Student: What are the two sequences?

The target is a thioredoxin-dependent peroxiredoxin from the Terrabacteria group, possibly a single domain of it: MASTPDLGVPAPDFTLPGIVLSGTEVERRDFTLSAHRGKPIVLAFYPGDDTPVCTKQMCAYNNELEKFADIGAEVWGISPQDLDSHEKFAQRHGLQQPLLADPAKTVIQQYGVGLKALGLKRSVFLVDAEGVLRWKHVATLGLKFQSVDTLTAQIAALA

The starting design is a 64-residue minibinder: NNYKIFSPEQRRNVREFMRKGYKEEGVLNVTDKDIDMIIIIYGLEDYADDFKKIAREVKEEMLQ

A model of the two together, with the target as the first chain:
């Protein structure tokens, strides 16, 4: 099993398809990490759409997207479910953060958070404006998620 | 159905997952309701009985 990327080094680059809900309209497009410099990005890997803890996590982040924007940061959700699943998940809960699909688990494996038999470990990676990995949290059981307050404190610590 | 059995490789991975989780949370702090939630989160409903068996076995091993 690959280990997670080390802090202080460039976060592994990737391109994944994703969706963004804007009002009632869904846009499908590619998201490339290296094309997104100049802002911190929270990469939130979650096991599955429409599951209880994942829904609570994504809704909590969605409810505070303005707080992330006020400190210059973006939040991207990443899971193995496909774009159709992500669209339904976003529409059902009004989620406006990008939801990226990794059905082949290529990026999940690249970030060392894959779990044979279970899919992936719930995890968060904070990538700074220069593309460097600055903070991470990898859950074991995935019963809890990192709060908005924790994430924004870590982003503030970059300054 | 909830009666599927993990392969030997999958079983080793599930055991390692549960051992790490019990170590981090404390064996006695992971309840049966938590195990049920894990099954739902990871989409393991077809394996529910085998997952619970594995989780119980790991818990008992760590309490020895």
């Amino acid at each position: 099993m690959a280990s997670t990327p080390d802090l202080g080094v460039p976060a592994p680059d990737f391109t994944l398809p994703g969706i963004v809900l804007s009002g009632t309209e869904v846009e499908r497009r590619d998201f490339t990490l290296s094309a997104h410099r100049g802002k911190p990005i929270v990469l939130a890997f979650y096991p599955g759409d429409d599951t209880p803890v994942c829904t609570k996590q994504m809704c909590a982040y969605n409810n505070e997207l303005e707080k992330f924007a006020d400190i210059g940061a973006e939040v991207w959700g990443i899971s193995p479910q496909d774009l159709d699943s992500h669209e339904k998940f976003a529409q059902r809960h009004g989620l406006q953060q990008p939801l990226l699909a990794d059905p082949a688990k290529t990026v999940i494996q690249q970030y060392g958070v894959g779990l044979k038999a279970l899919g992936l470990k719930r995890s968060v990676f904070l990538v700074d404006a220069e593309g460097v990995l600055r903070w991470k949290h990898v859950a074991t059981l995935g019963l809890k998620f990192q709060s908005v307050d924790t994430l924004t404190a870590q982003i503030a610590a970059l300054a | 159905n909830n009666y599927k059995i993990f392969s030997p490789e999958q079983r080793r991975n599930v055991r390692e997952f549960m051992r790490k989780g019990y170590k981090e949370e404390g064996v006695l702090n992971v309840t049966d309701k938590d195990i049920d939630m894990i099954i739902i989160i990871y989409g393991l409903e077809d394996y529910a009985d085998d997952f619970k068996k594995i989780a119980r076995e790991v818990k008992e091993e760590m309490l020895q």

And where do they meet?

Tutor: The site centres on two target loops, Leu115 to Lys121 and Thr140 to Lys144, together with Pro47 and the helical residues Pro52 and Val53. Much of it is hydrophobic. The binder's first helix lays Phe17 against the target's Leu115, Leu118 and Leu141, while its second helix contributes Met37, Ile38, Ile41 and Tyr42. All the structures and outcomes we discuss come from a structural model, so they are plausible predictions that no measurement has confirmed.

Student: What does Tyr42Arg + Leu44Tyr do to the binder?

Tutor: It ranks far worse than the start, and the model cannot place it reliably. Tyr42 lies against the target's Pro47, Leu118 and Leu141 and hydrogen-bonds to the Leu141 backbone, while Leu44, in a binder loop, touches Leu118. A charged arginine may fit poorly in those greasy surroundings, but the edits cannot be judged separately.

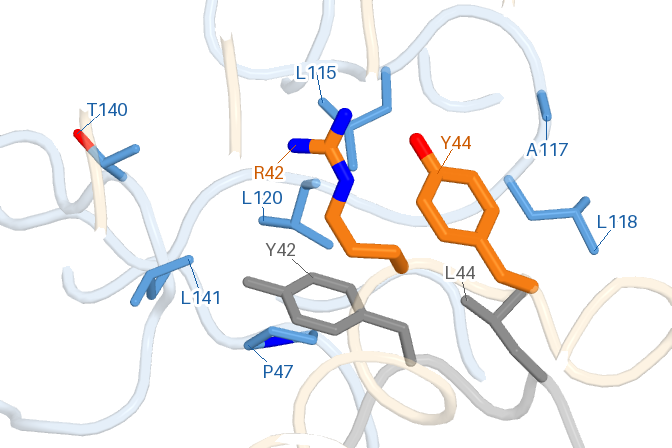
Tyr42Arg + Leu44Tyr near the target's Pro47, Leu118 and Leu141, with old side chains gray, new ones orange and target residues blue. Only one of the repeated predictions is pictured each time, with dashes for its possible hydrogen bonds; the text counts only contacts that most of the models share.

Student: How about Gly21Leu + Asp34Ile?

Tutor: The predicted effect is strongly negative, with no trustworthy arrangement of the complex. Gly21, in the first helix, skims the target's Thr140 and Leu141, and Asp34, in the second, rests against Leu143. Leucine may need room that glycine leaves free, and isoleucine is less at ease in a helix than leucine, but either edit could be responsible.

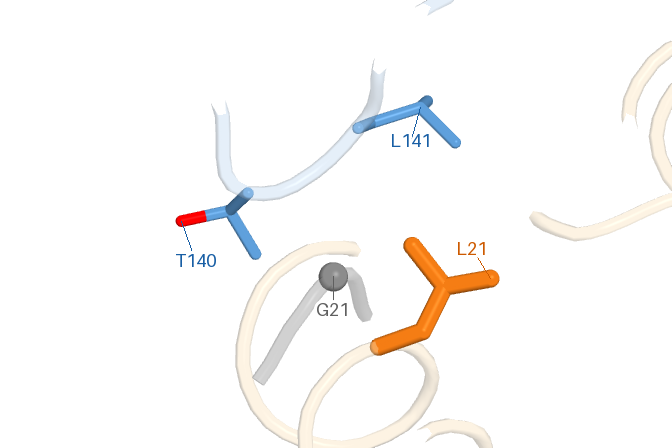
Gly21Leu beside the target's Thr140 and Leu141.

Student: And Lys20Tyr + Asp34Val?

Tutor: This variant is much less likely to bind, by the model, and its position is also unresolved. It removes the binder's Lys20 from beside the target's similarly charged Lys121, yet any relief goes unseen. Both variants that replace Asp34 with a branched hydrophobic residue fare badly, which casts suspicion on that change without isolating it.

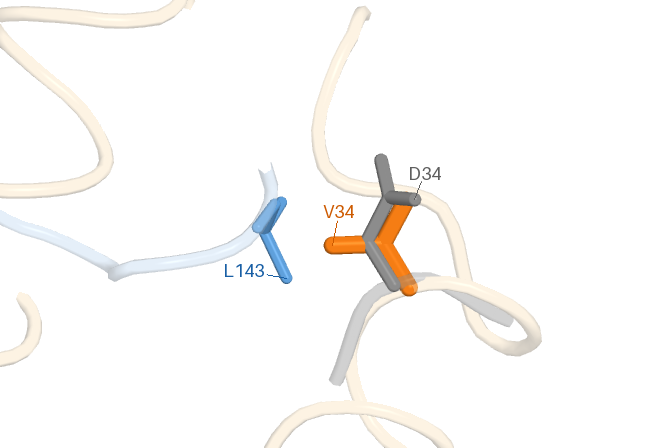
Asp34Val next to the target's Leu143.

Student: What happens with Glu9Ile?

Tutor: It ranks about the same, so the start remains the working design. Glu9, in the first helix, only grazes the target's Lys116, and isoleucine makes no lasting contact. The position seems to contribute little here.

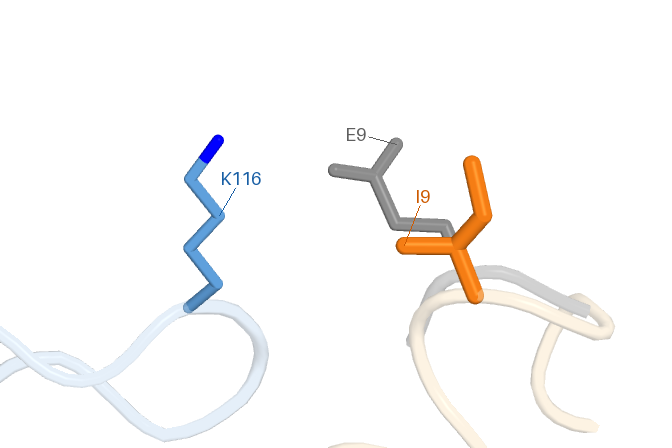
Glu9Ile with the target's Lys116.

Student: One residue along, what about Gln10Glu?

Tutor: That is predicted to improve binding, and it becomes the working design. Glutamine and glutamate both sit against the target's Ala117, so the contacts do not explain the gain. A negative charge could suit the nearby target Lys116 or stabilize the beginning of the binder's helix, though both ideas are inference.

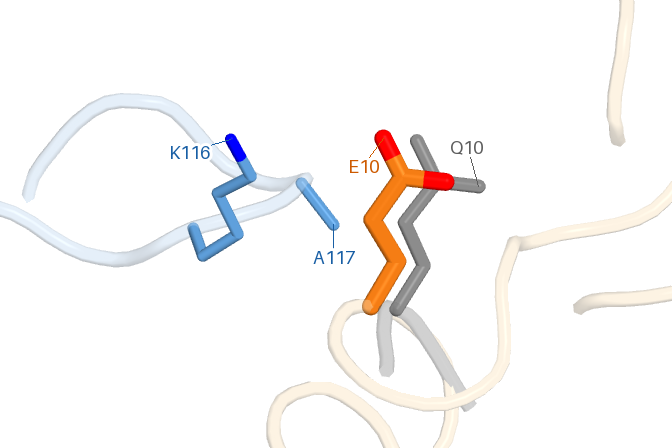
Gln10Glu beside the target's Lys116 and Ala117.

Student: Does Glu45Gln make a difference?

Tutor: The predicted effect is neutral, and the edit is not kept. In this binder loop, neither side chain stays in touch with the target, which fits the indifference to charge.

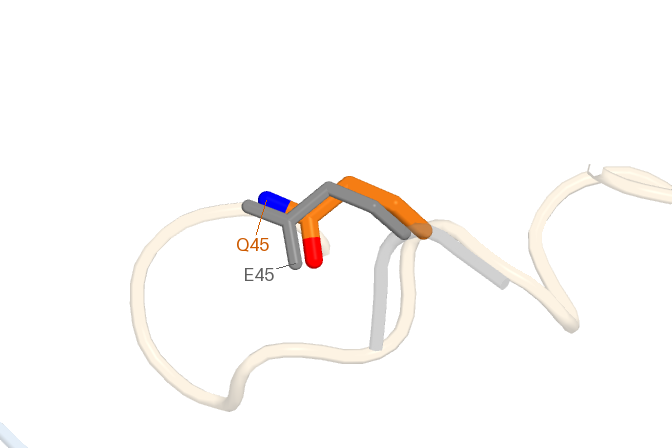
Glu45Gln, with no target residue near enough to draw.

Student: How does Tyr42Trp + Leu44Lys fare?

Tutor: It ranks far worse than the working design. Tryptophan retains the target's Pro47 and Leu118 and reaches Leu115, Gly119 and Leu120, but gives up the contact and backbone hydrogen bond with Leu141. Lys44 keeps the Leu118 contact and hydrogen-bonds to the Ala117 backbone, while the binder's Glu24 gains a bond to the Thr140 backbone. Added contacts evidently do not guarantee a better fit. The larger ring may be awkward here, though it is not tested alone.

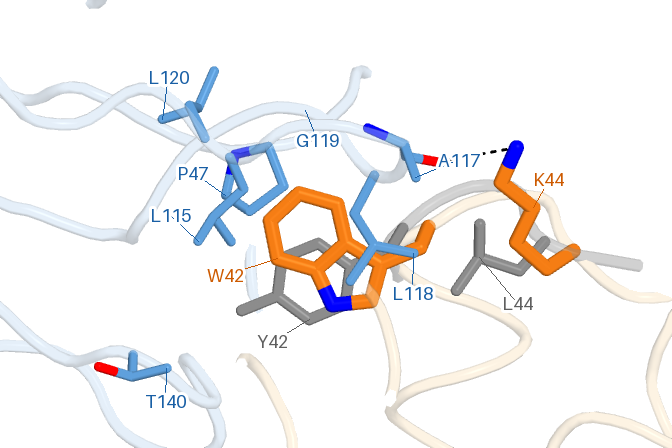
Tyr42Trp + Leu44Lys among the target's Pro47, Leu115, Ala117, Leu118 and Leu120.

Student: What about Val14Ala?

Tutor: It is predicted to impair binding, so valine stays. Both side chains, in the first helix, make only glancing contact with the target's Ala117 and Leu118. Valine may fill space or support the binder's fold in a way those contacts do not reveal.

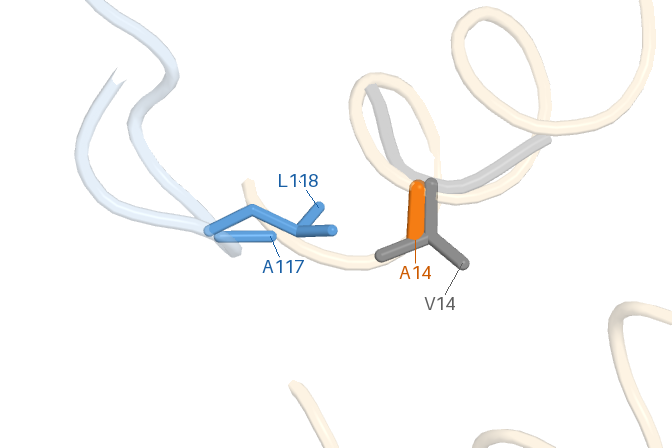
Val14Ala near the target's Ala117 and Leu118.

Student: And Ile38Val?

Tutor: The predicted effect is negative, and we keep isoleucine. Valine, one carbon smaller, still meets the target's Leu141 and Leu143, but its neighbours shift. The binder's Tyr42 loses its hold on Leu141, Glu10 leaves Ala117, and Lys20 approaches the target's positive Lys121. New contacts from Ile41 to Leu143 and from Glu24 to the Thr140 backbone apparently do not compensate.

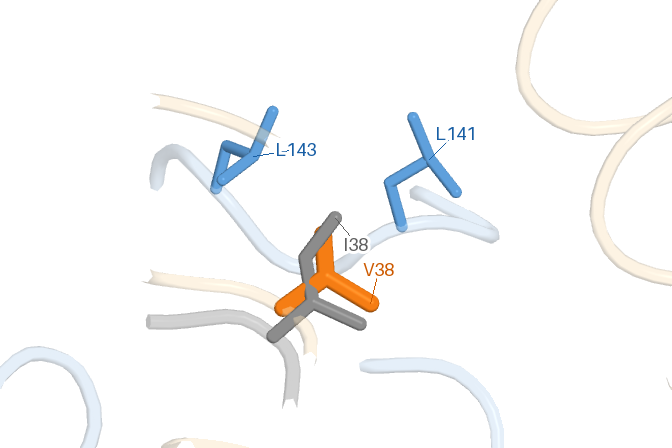
Ile38Val against the target's Leu141 and Leu143.

Student: What comes of Glu25Gln + Tyr42Val?

Tutor: By the model, it is far less likely to bind, and no dependable complex emerges. Glu25, in the first helix, just brushes the target's Leu141 and Lys144, whereas Tyr42 is deeply involved. Valine is short and has no side-chain group for hydrogen bonding, making it the likelier cause, although the lost charge at 25 could matter too.

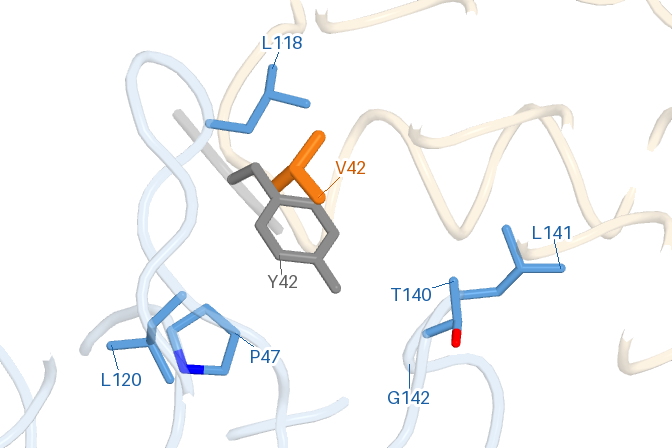
Tyr42Val with the target's Pro47, Leu118 and Leu141.

Student: How does Glu10Val + Leu44Tyr compare?

Tutor: It ranks worse. Val10 still touches the target's Ala117, and Tyr44 keeps Leu118 while hydrogen-bonding to the Ala117 backbone. The binder's Tyr42 leaves Leu141 to bond with the Leu120 backbone, and Glu24 picks up the Thr140 backbone. Losing the favourable glutamate at 10 could explain the drop, but Tyr44 may share the blame.

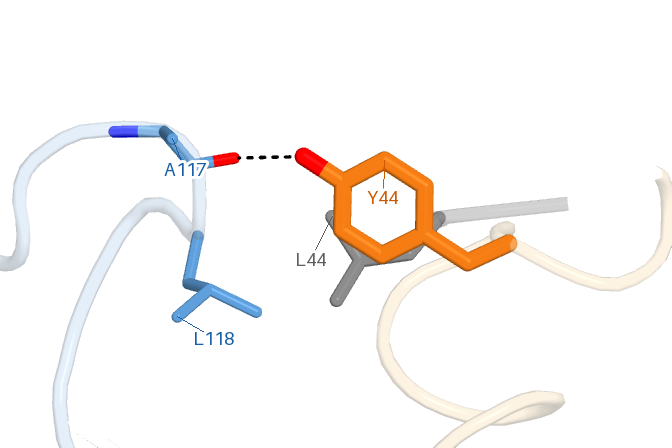
Leu44Tyr beside the target's Ala117 and Leu118.

Student: And Glu10Tyr + Glu25Gly?

Tutor: This pair is predicted to impair binding severely, and the binder's placement becomes uncertain. A bulky ring replaces the glutamate beside the target's Ala117, and glycine replaces the one near Lys144. Losing negative charge near target lysines could hurt, as could the flexibility glycine brings to a helix.

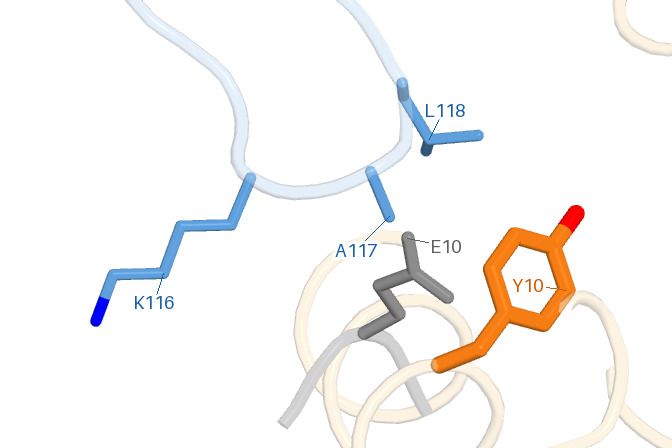
Glu10Tyr near the target's Lys116, Ala117 and Leu118.

Student: What does Glu24His do?

Tutor: The ranking is essentially unchanged, and glutamate is retained. Glu24, in the first helix, both touches and hydrogen-bonds to the target's Thr140. Histidine keeps the contact without the bond, suggesting that this bond is dispensable here.

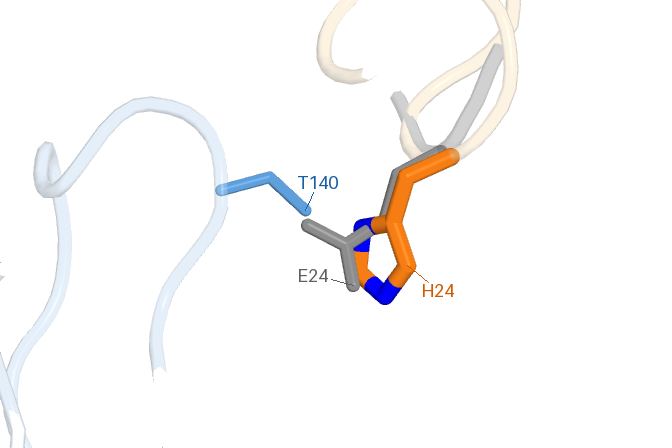
Glu24His next to the target's Thr140.

Student: What about Ile40Tyr + Ile41Trp?

Tutor: The predicted effect is heavily negative, and the model settles on no convincing complex. In the second helix, Ile40 lies against the target's Pro52, and Ile41 against Pro47 and Val53. Large aromatic rings may overcrowd a surface that compact side chains already cover, though one ring alone might be at fault.

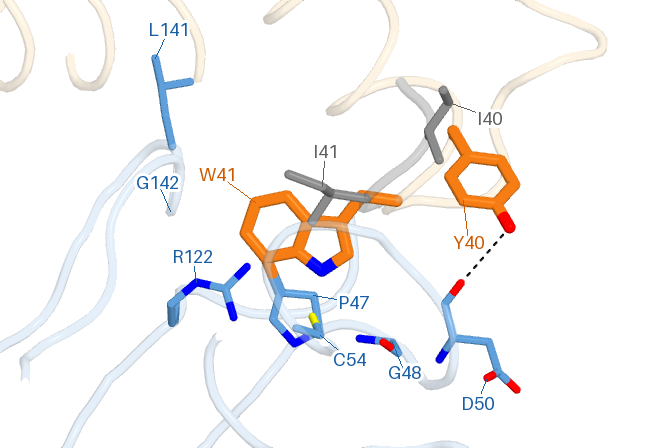
Ile40Tyr + Ile41Trp near the target's Pro47, Gly48, Arg122 and Gly142.

Student: How does Ile38Val + Leu44Lys turn out?

Tutor: It ranks better, and both edits join Gln10Glu in the working design. Val38 touches the target's Leu143 but no longer Leu141. Lys44 stays against Leu118 and adds a hydrogen bond to the Ala117 backbone. Elsewhere in the binder, Tyr42 trades Leu141 for Leu115, Ile41 reaches Leu143, and Glu24 bonds to the Thr140 backbone.

Since Ile38Val alone ranks worse, Lys44 appears to make the difference, at least alongside Val38. Its carbon chain can cover a leucine while its amino group reaches a backbone oxygen. This also points towards Trp42 as the trouble in the earlier Lys44 variant.

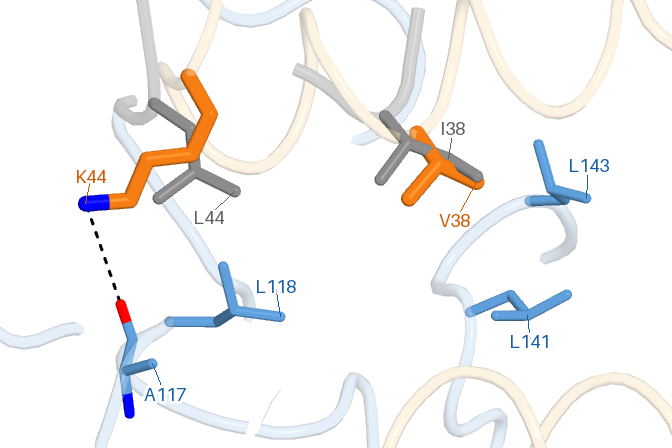
Ile38Val + Leu44Lys with the target's Ala117, Leu118, Leu141 and Leu143.

Student: What happens with Lys20Glu + Tyr42Gln?

Tutor: It is more likely to bind, by the model, and both edits are carried forward. Lys20 hardly reaches the target's Thr140, whereas Glu20 rests against it, hydrogen-bonds to it and forms a salt bridge with Lys121. Gln42 gives up tyrosine's contacts with Pro47 and Leu115 and its bond to the Thr140 backbone. It keeps Leu118 and the Leu120 backbone bond, and adds one to Gly119. The binder's Val14 now meets Leu118, and Ile41 moves from Leu143 to Thr51 and Gly142.

Charge pairing and a slim, neutral amide that suits the loop backbone are both plausible benefits, but neither edit can claim the credit alone.

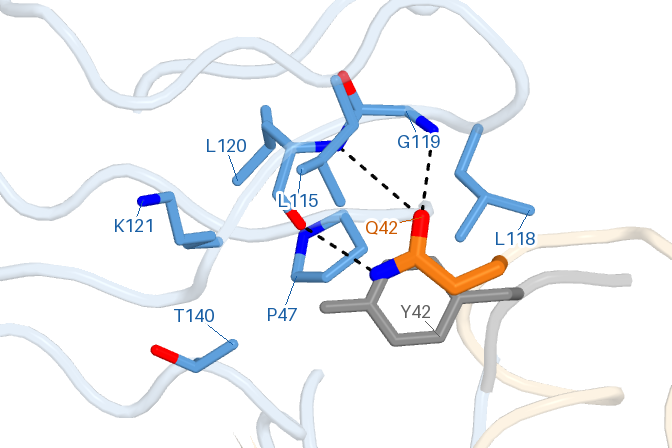
Tyr42Gln among the target's Leu118, Gly119, Leu120 and Lys121.

Student: And Gly21Ser?

Tutor: It is predicted to impair binding, so glycine stays. Serine presses against the target's Leu141, which glycine only skims. The binder's Glu25 also reaches Leu141, Gln42 meets Pro47, and Glu9 forms a salt bridge with Lys116. However, Met18 loses Leu141, Val14 loses Leu118, and Glu20 loses its hydrogen bond to Thr140. Even a small side chain seems to nudge the helix out of place, consistent with the poor result for the Leu21 pair.

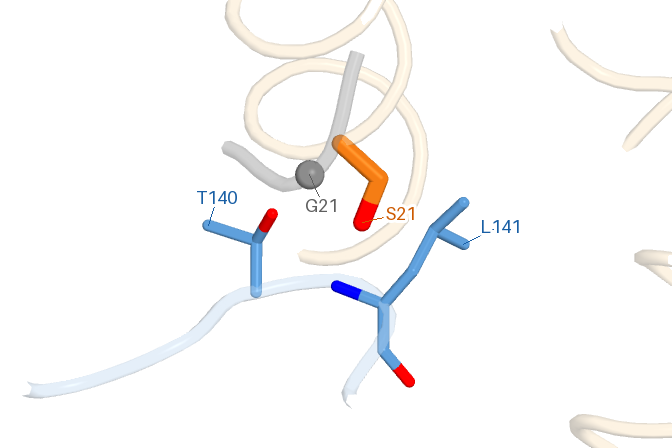
Gly21Ser beside the target's Thr140 and Leu141.

Student: Which design is best overall?

Tutor: The one carrying Gln10Glu + Lys20Glu + Ile38Val + Tyr42Gln + Leu44Lys. It ranks far better than the start, and its interface is predicted with confidence.

Its sequence is: NNYKIFSPEERRNVREFMREGYKEEGVLNVTDKDIDMVIIIQGKEDYADDFKKIAREVKEEMLQ

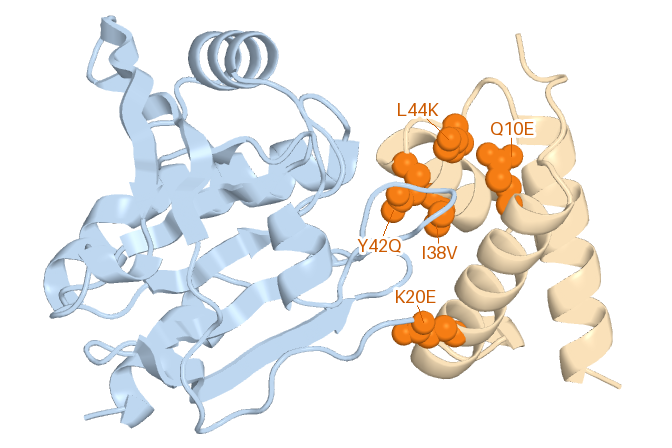
The whole final complex, with the target pale blue, the binder pale orange and side chains that differ from the start as orange spheres.

Student: So what does this target want from a binder?

Tutor: The predictions favour hydrophobic cover for its exposed leucines. In the final design, the binder's Phe17 spans the target's Leu115, Leu118 and Leu141. Val14 and Phe51 add to the cover of Leu118, Met18 and Val30 to Leu141, and Val38 meets Leu141 and Leu143. Met37 and Ile41 sit over the area around Val53. Several of these are never varied, so their roles rest on the modelled contacts.

Around that core, the predictions favour glutamate at binder position 10, near the target's Lys116, and at 20, opposite Lys121. They also favour long side chains that can touch Leu118 while hydrogen-bonding to its loop's backbone, as Gln42 and Lys44 do. The support for positions 20, 38, 42 and 44 comes from pairs, and Val38 is unfavourable alone. Positions 9, 24 and 45 tolerate the replacements tried.

The predictions argue against shrinking Val14 or adding a side chain at Gly21. More tentatively, since these edits come with partners, they disfavour branched hydrophobic residues at 34, large rings at 40 and 41, and arginine, tryptophan or valine at 42.